The target is a YbjN domain-containing protein from Phnomibacter, and the binder is a small designed protein.

Target sequence: MKYIFYILLLLLPASMQAQTKTETAKPGKLSSLIGKTGYEFTKTDGDIYVTKVEGKHNKEIYLIATESEGMVVLFSIVQEKAGATISVQQMKQLMKLALDLDRIKVGLDDEDETLMVRVDFSSRTLDAQELTEGLDQIGVAADEAYAIIQKK

Starting binder sequence: MKTKFEILIAILDLAQKLAKKYKETGGSPDFMSDEDRQRRDDLLEEAEKLGNSSQASALLRFFLRRIMRRR

Here is the predicted structure of the unmutated complex.
Amino acid sequence: MKYIFYILLLLLPASMQAQTKTETAKPGKLSSLIGKTGYEFTKTDGDIYVTKVEGKHNKEIYLIATESEGMVVLFSIVQEKAGATISVQQMKQLMKLALDLDRIKVGLDDEDETLMVRVDFSSRTLDAQELTEGLDQIGVAADEAYAIIQKK
Amino acid sequence: MKTKFEILIAILDLAQKLAKKYKETGGSPDFMSDEDRQRRDDLLEEAEKLGNSSQASALLRFFLRRIMRRR
């Protein structure tokens, strides 16, 4: 079972190195598209893009875009450790919101229950229109989730 | 220190540096130097003074967790 893969790995070091290097160099998709979205992003020293938008309820919504391992991820942190303080009614409203959204996931992080909204795209198929729509949708979702957790 | 936005950028720059170090050390749990920890603590303290420590802390953990563990 592993014997052919094992032998091929040992016998094709240059091919494996080239493929590894190709994957390391592939994150050009987000950088090539982000300037076409109409958002003014600040890029970190790496490949993380950040912008601030204002929603109806939250004046400081940060939209984060990053690319790694063939995926572009857009997300926004709504509230750190929100799971410790939100009510059952708020949780139901967040679940209804998540079902109502076209592509955006709403959820609590499994480590500390930070509330965030997120969408993942394949880098290979992503284009500027879909990226722009995803950013618009993350901004709306983050604002609506914020409004839900601000209500008692 | 600067604005809330500039602190978040600095936090994200730190997270990317640490992700690179984690990969370069082969996933060693001791990848952060004392200098790295001090930088983190200073940035989070500045974020607390500006009122965005929750955002800053969550972003740092999100990127570090994403690199250090499978999803």

All structures and all effects on binding described here were computed by a model, not measured in an experiment.

The first candidate carries two mutations in the binder's helix 3, F62Y and F63H, and together they are predicted to diminish binding. Tyr62 keeps the packing of Phe62 on the target's Phe75 and Met116 and adds a hydrogen bond to its Arg118. At position 63, Phe packs on the target's Ile48, Ile64, Thr66 and Phe75, while His reaches only Ile48. The likely cost is this lost hydrophobic packing, though the pair was not separated. The starting design remains the working design.

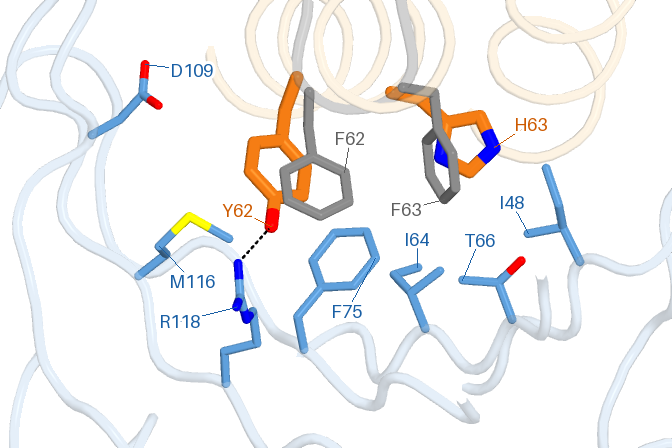
F62Y and F63H near the target's Ile48, Ile64, Phe75 and Met116, with the old side chains in gray, the new ones in orange and the target's residues in blue. The close-ups each come from a single predicted structure, whose polar contacts are dashed; a bond that most other predictions lack is treated as absent in the text.

The next candidate changes one residue of helix 1, F5I, and is predicted to boost binding. Phe5 packs on the target's Thr42, Val50, Thr51 and Tyr62; Ile5 keeps all of these except Val50. Fewer contacts with a better prediction suggests that a smaller aliphatic side chain suits this spot more than a bulky ring. F5I enters the working design.

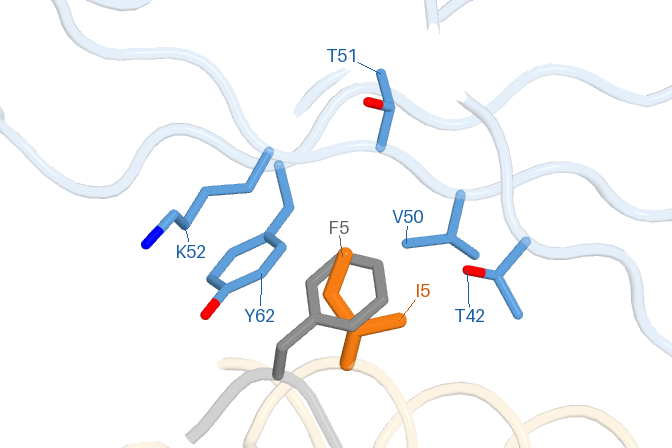
F5I beside the target's Thr42, Val50, Thr51 and Tyr62.

Y22E in helix 1 and R61H in helix 3 are tried together, and the candidate scores level with the working design. Tyr22 packs on the target's Leu9, and Glu22 has no steady contact. Arg61 forms salt bridges with the target's Glu80 and Asp112, whereas His61 only grazes Glu80. Losing so much at no net cost may mean that these outer contacts contribute little, or that one change offsets the other. Neither mutation is kept.

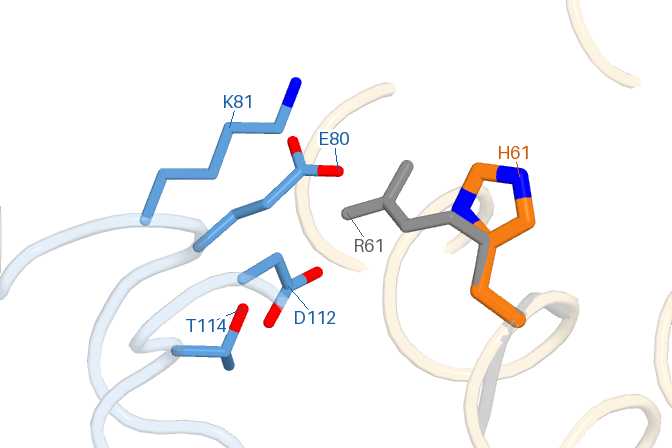
R61H near the target's Glu80, Lys81 and Asp112.

In helix 3, L59I is predicted to be damaging. Leu59 packs on the target's Ile64, Phe75 and Ile77, but Ile59 holds on to Ile64 alone, and the binder's neighboring Phe63 loses its own packing on Ile64. Both side chains are hydrophobic and of the same size, so the difference probably lies in shape: the branching of Ile seems to fill this patch less well. Leu59 stays.

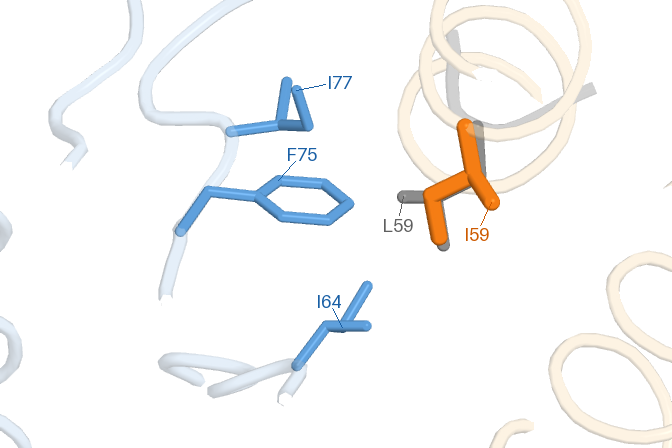
L59I against the target's Ile64, Phe75 and Ile77.

F63K puts a charge where the working design has an aromatic ring, and the candidate scores far below it. Phe63 packs on the target's Ile48, Ile64, Thr66 and Phe75. Lys63 turns instead to Asp109 and Asp112, forming salt bridges with both, and packs on Thr114. Nearby, the binder's Arg66 gains salt bridges to Asp109 and Asp110, while Arg65 loses its own to Asp109. The new charge pairs apparently do not repay the loss of the hydrophobic contacts. The working design is unchanged.

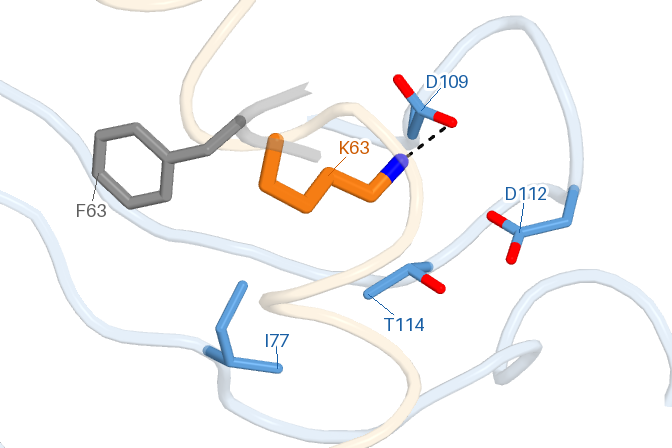
F63K near the target's Asp109, Asp112 and Thr114, with the old binder laid onto the new pose.

A58R, in helix 3 one turn before Phe62, is less likely to bind, by the model. Ala58 packs on the target's Ile77 and Glu80. Arg58 keeps Ile77 and adds salt bridges to Asp109 and Asp112 and a hydrogen bond to Thr114, yet the binder's Ser57 loses its hydrogen bond to Glu80 and Arg61 its packing there. A large side chain probably disturbs this close-packed spot more than its charge helps. Ala58 is retained.

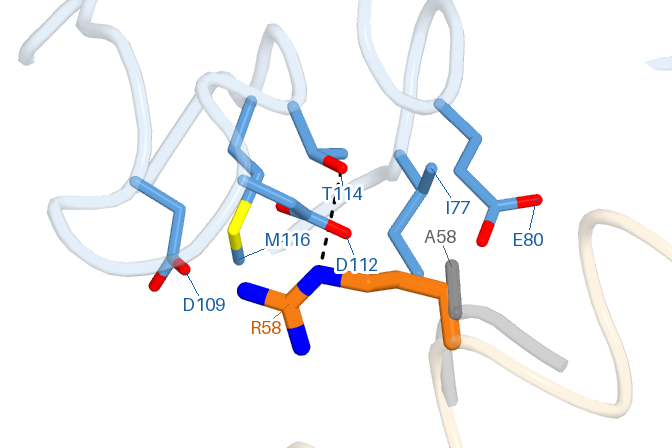
A58R near the target's Ile77, Glu80, Asp109, Asp112 and Thr114.

On helix 1, I9M is predicted to diminish binding strongly. Ile9 packs on the target's Thr42, Thr44 and Val50, and Met9 touches all three and Lys43 as well. Elsewhere, the binder's Phe63 loses its packing on Ile64. The direct contacts do not explain so large a drop; the longer, more flexible Met may simply fit less snugly. Ile9 stays in place.

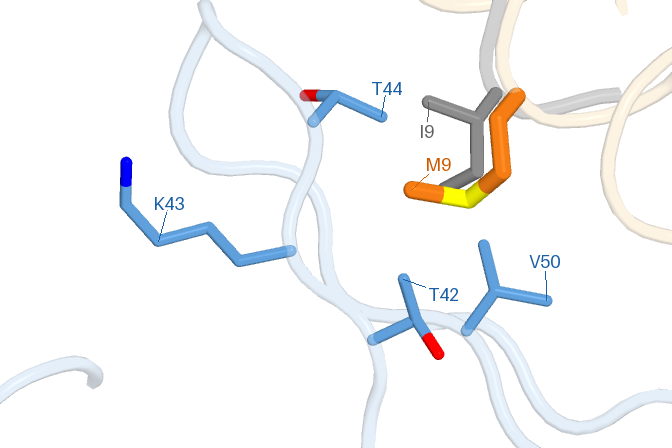
I9M beside the target's Thr42, Lys43, Thr44 and Val50.

Two mutations at the start of helix 3, N52I and S54G, arrive together, and the candidate scores above the working design. Asn52 has no steady contact with the target, and Ile52 just reaches Tyr62. Ser54 makes a hydrogen bond to the target's Glu80, which Gly54, having no side chain, gives up for a faint touch. Arg61 also loses its packing on Glu80. The added hydrophobic surface near Tyr62 or the smaller residue near Glu80 could be responsible, and this candidate cannot tell them apart. Both are carried forward.

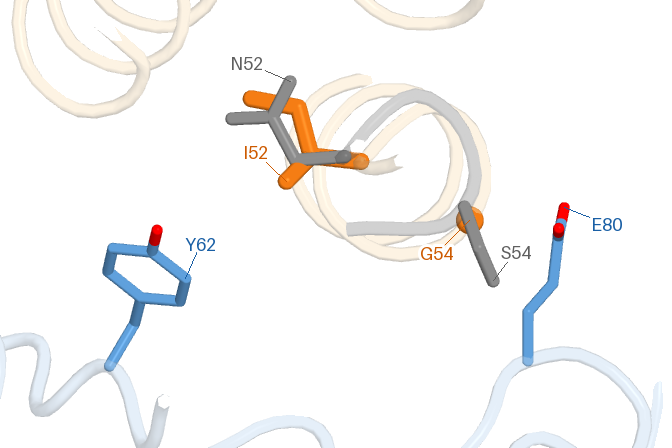
N52I and S54G near the target's Tyr62 and Glu80.

Position 9 is varied again with I9V, which is predicted to be tolerated, with no real change in binding. Val9 packs on the same target residues as Ile9: Thr42, Thr44 and Val50. The two side chains are both branched and aliphatic, differing by one carbon, which fits the even result. The working design keeps Ile9.

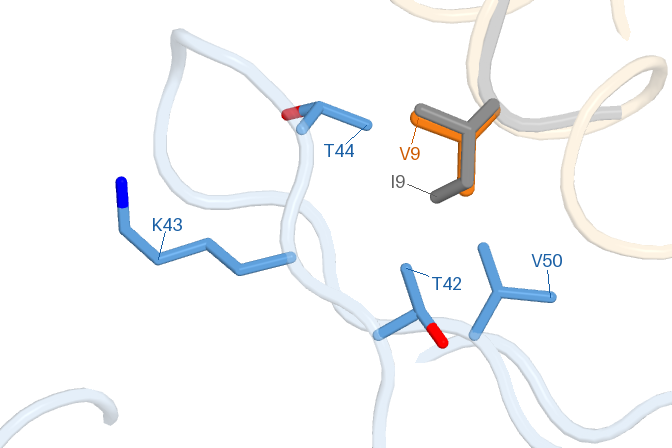
I9V beside the target's Thr42, Thr44 and Val50.

K4L, near the start of helix 1, is predicted to be severely damaging. Lys4 packs on the target's Glu60 and forms a salt bridge with it; Leu4 only brushes Glu60 and Tyr62. The binder's Gln55 also loses its packing on Tyr62 and its hydrogen bond to the backbone of Ile77. A hydrophobic side chain cannot answer the negative charge of Glu60, which is the plainest likely reason for the drop. Lys4 remains.

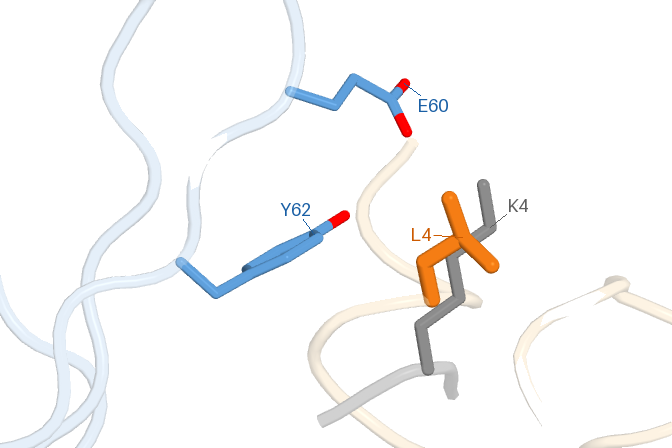
K4L near the target's Glu60 and Tyr62.

A further candidate joins I5F with G54S, restoring the starting residue at both positions, and is much less likely to bind, by the model. Phe5 regains packing on the target's Val50 and Thr51 alongside Thr42 and Tyr62, and Ser54 packs on Glu80 and hydrogen-bonds to its backbone. Meanwhile Ile9 loses Thr44, Gln55 its hydrogen bond to the backbone of Ile77, and Arg65 its salt bridge with Glu111. The local gains may come at the expense of the rest of the interface, but the two changes cannot be weighed separately. Ile5 and Gly54 stay.

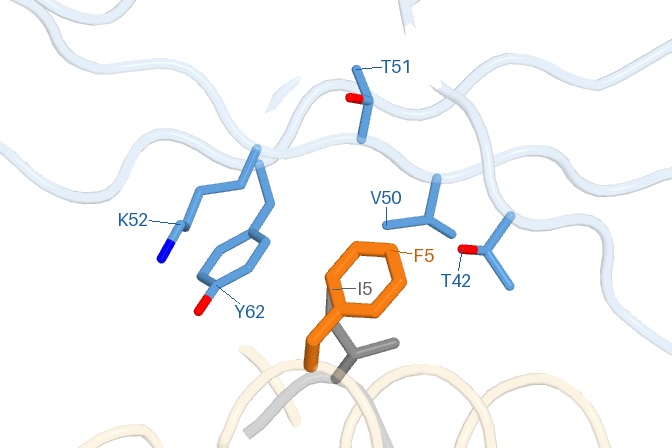
I5F beside the target's Thr42, Val50, Thr51 and Tyr62.

G54P alone scores far below the working design. Pro54 packs on the target's Glu80, which Gly54 barely meets, but the adjacent Gln55 loses everything it had: packing on Tyr62 and Ile77 and the hydrogen bond to the backbone of Ile77. The rigid ring of proline probably disturbs the local backbone and, with it, Gln55. Gly54 is kept.

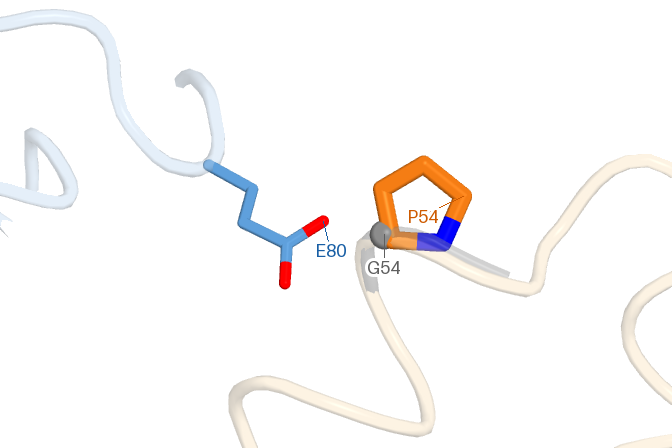
G54P near the target's Glu80.

D13H in helix 1 and R70H near the end of helix 3 are made together, and binding is predicted to fall sharply. His13 keeps the packing of Asp13 on the target's Thr44 and Asp45 and its hydrogen bond to the backbone of Asp45, and it removes a like charge close to that residue. His70, like Arg70, barely meets Glu69. Nothing in these contacts accounts for the loss, and the pair leaves its source open. Neither mutation is adopted.

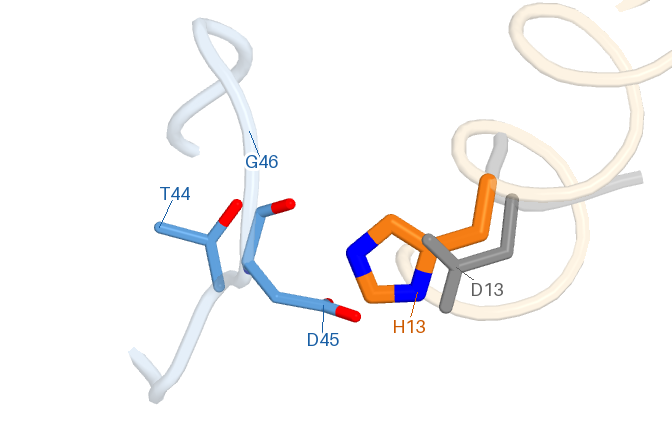
D13H near the target's Thr44 and Asp45.

G54A, the smallest possible step up from glycine, is also predicted to diminish binding, though not drastically. Ala54 packs on the target's Glu80, where Gly54 hardly touches it, and no other contact changes. Even one added methyl group seems unwelcome here, perhaps because space beside Glu80 is tight. Gly54 holds its place.

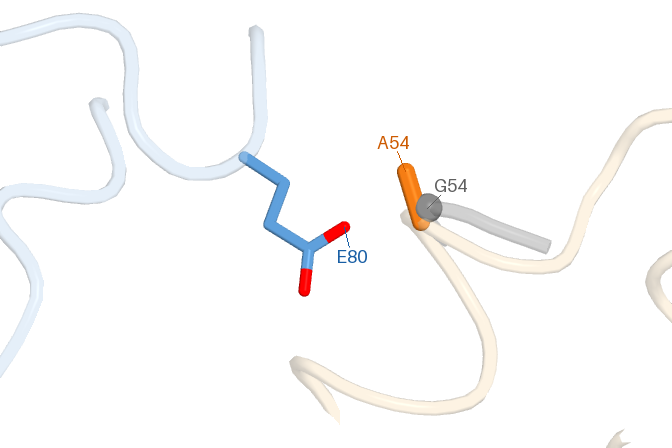
G54A near the target's Glu80.

In helix 1, Q16I is predicted to be advantageous. Gln16 packs on the target's Ile48 and makes a hydrogen bond to Thr44. Ile16 gives up the hydrogen bond and keeps the packing. An aliphatic side chain is a natural partner for Ile48, and that match apparently outweighs the polar contact. Q16I joins the working design.

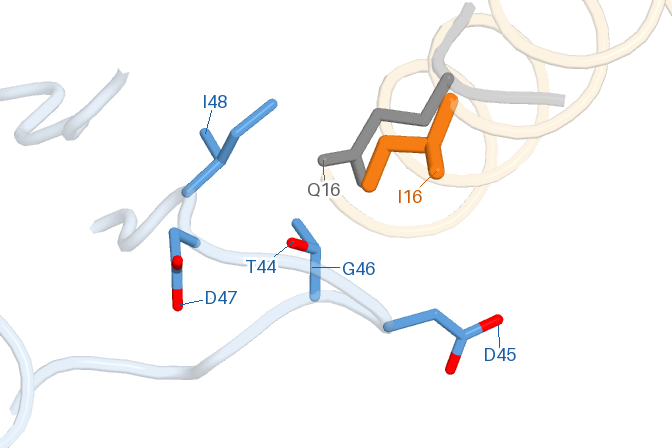
Q16I near the target's Thr44 and Ile48.

With Ile16 in place, I9V is tested once more, and again the prediction hardly moves. Val9 packs on the target's Thr42, Thr44 and Val50 just as Ile9 does, while the binder's Ile5 gains packing on Thr51. The likeness of the two side chains again fits the result. Ile9 is retained.

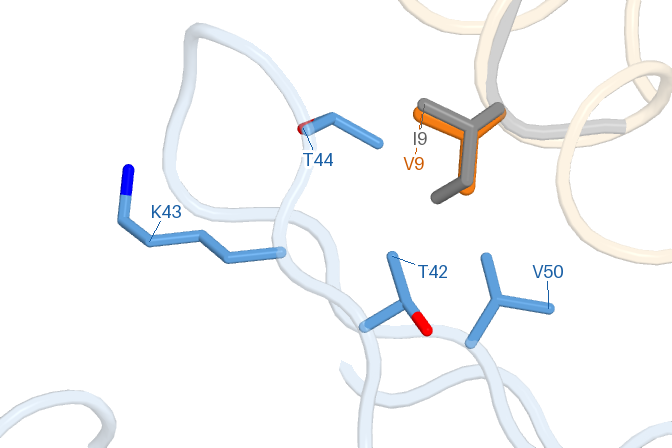
I9V beside the target's Thr42, Thr44 and Val50 in the design that carries Ile16.

S53E, in helix 3, is predicted to make no real difference. Neither Ser53 nor Glu53 has a steady contact with the target, and the only change is that the binder's Arg70 now packs on Glu69. A position that does not touch the target would be expected to behave this way. Ser53 stays.

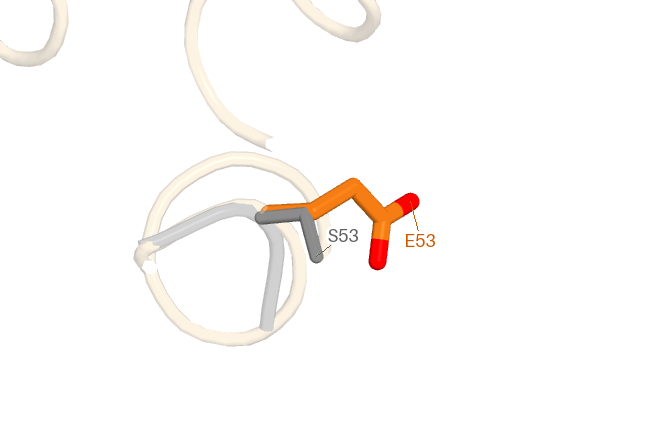
S53E, with no target residue close enough to be drawn.

The best design overall is therefore the one carrying F5I, Q16I, N52I and S54G, and it is predicted to bind far better than the starting design.

Final binder sequence: MKTKIEILIAILDLAIKLAKKYKETGGSPDFMSDEDRQRRDDLLEEAEKLGISGQASALLRFFLRRIMRRR

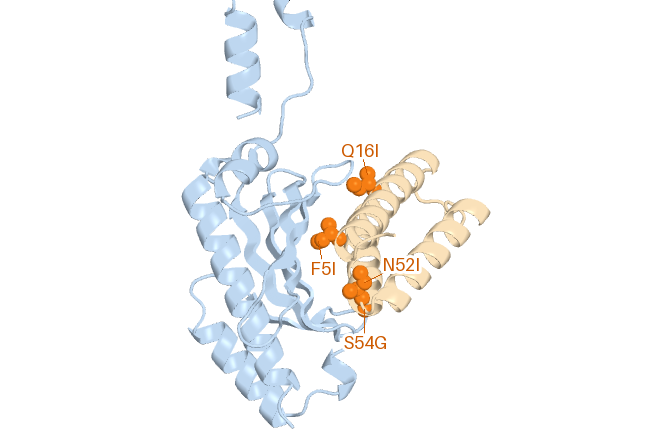
The whole final complex, with the target in pale blue, the binder in pale orange and the side chains that differ from the start as orange spheres.

Taken together, the predictions favor a binder that lays two helices over the target's hydrophobic strand residues and meets the charges at the edges. On helix 1, position 5 favors Ile over Phe, clearly so in the single change. Position 9 accepts Ile or Val but not Met, and position 16 prefers Ile, against Ile48, to Gln. Position 4 wants the positive charge of Lys opposite Glu60. Asp13 is best left alone, although its only test was shared with another mutation.

On helix 3, Leu59 and Phe63 cover the patch formed by Ile64, Phe75 and their neighbors. Leu is favored over Ile at 59, and Phe over Lys at 63; His there also did poorly, but alongside F62Y. Position 58 favors a small Ala over Arg, and position 54 favors Gly over Ala and, more strongly, over Pro. The benefit of Ile52 was never isolated.

What to avoid is replacing hydrophobic packing in the center with charge, even where new salt bridges form, and adding bulk at positions 54 and 58. Contact counts alone are a poor guide: several candidates gain contacts and are still predicted to bind less well.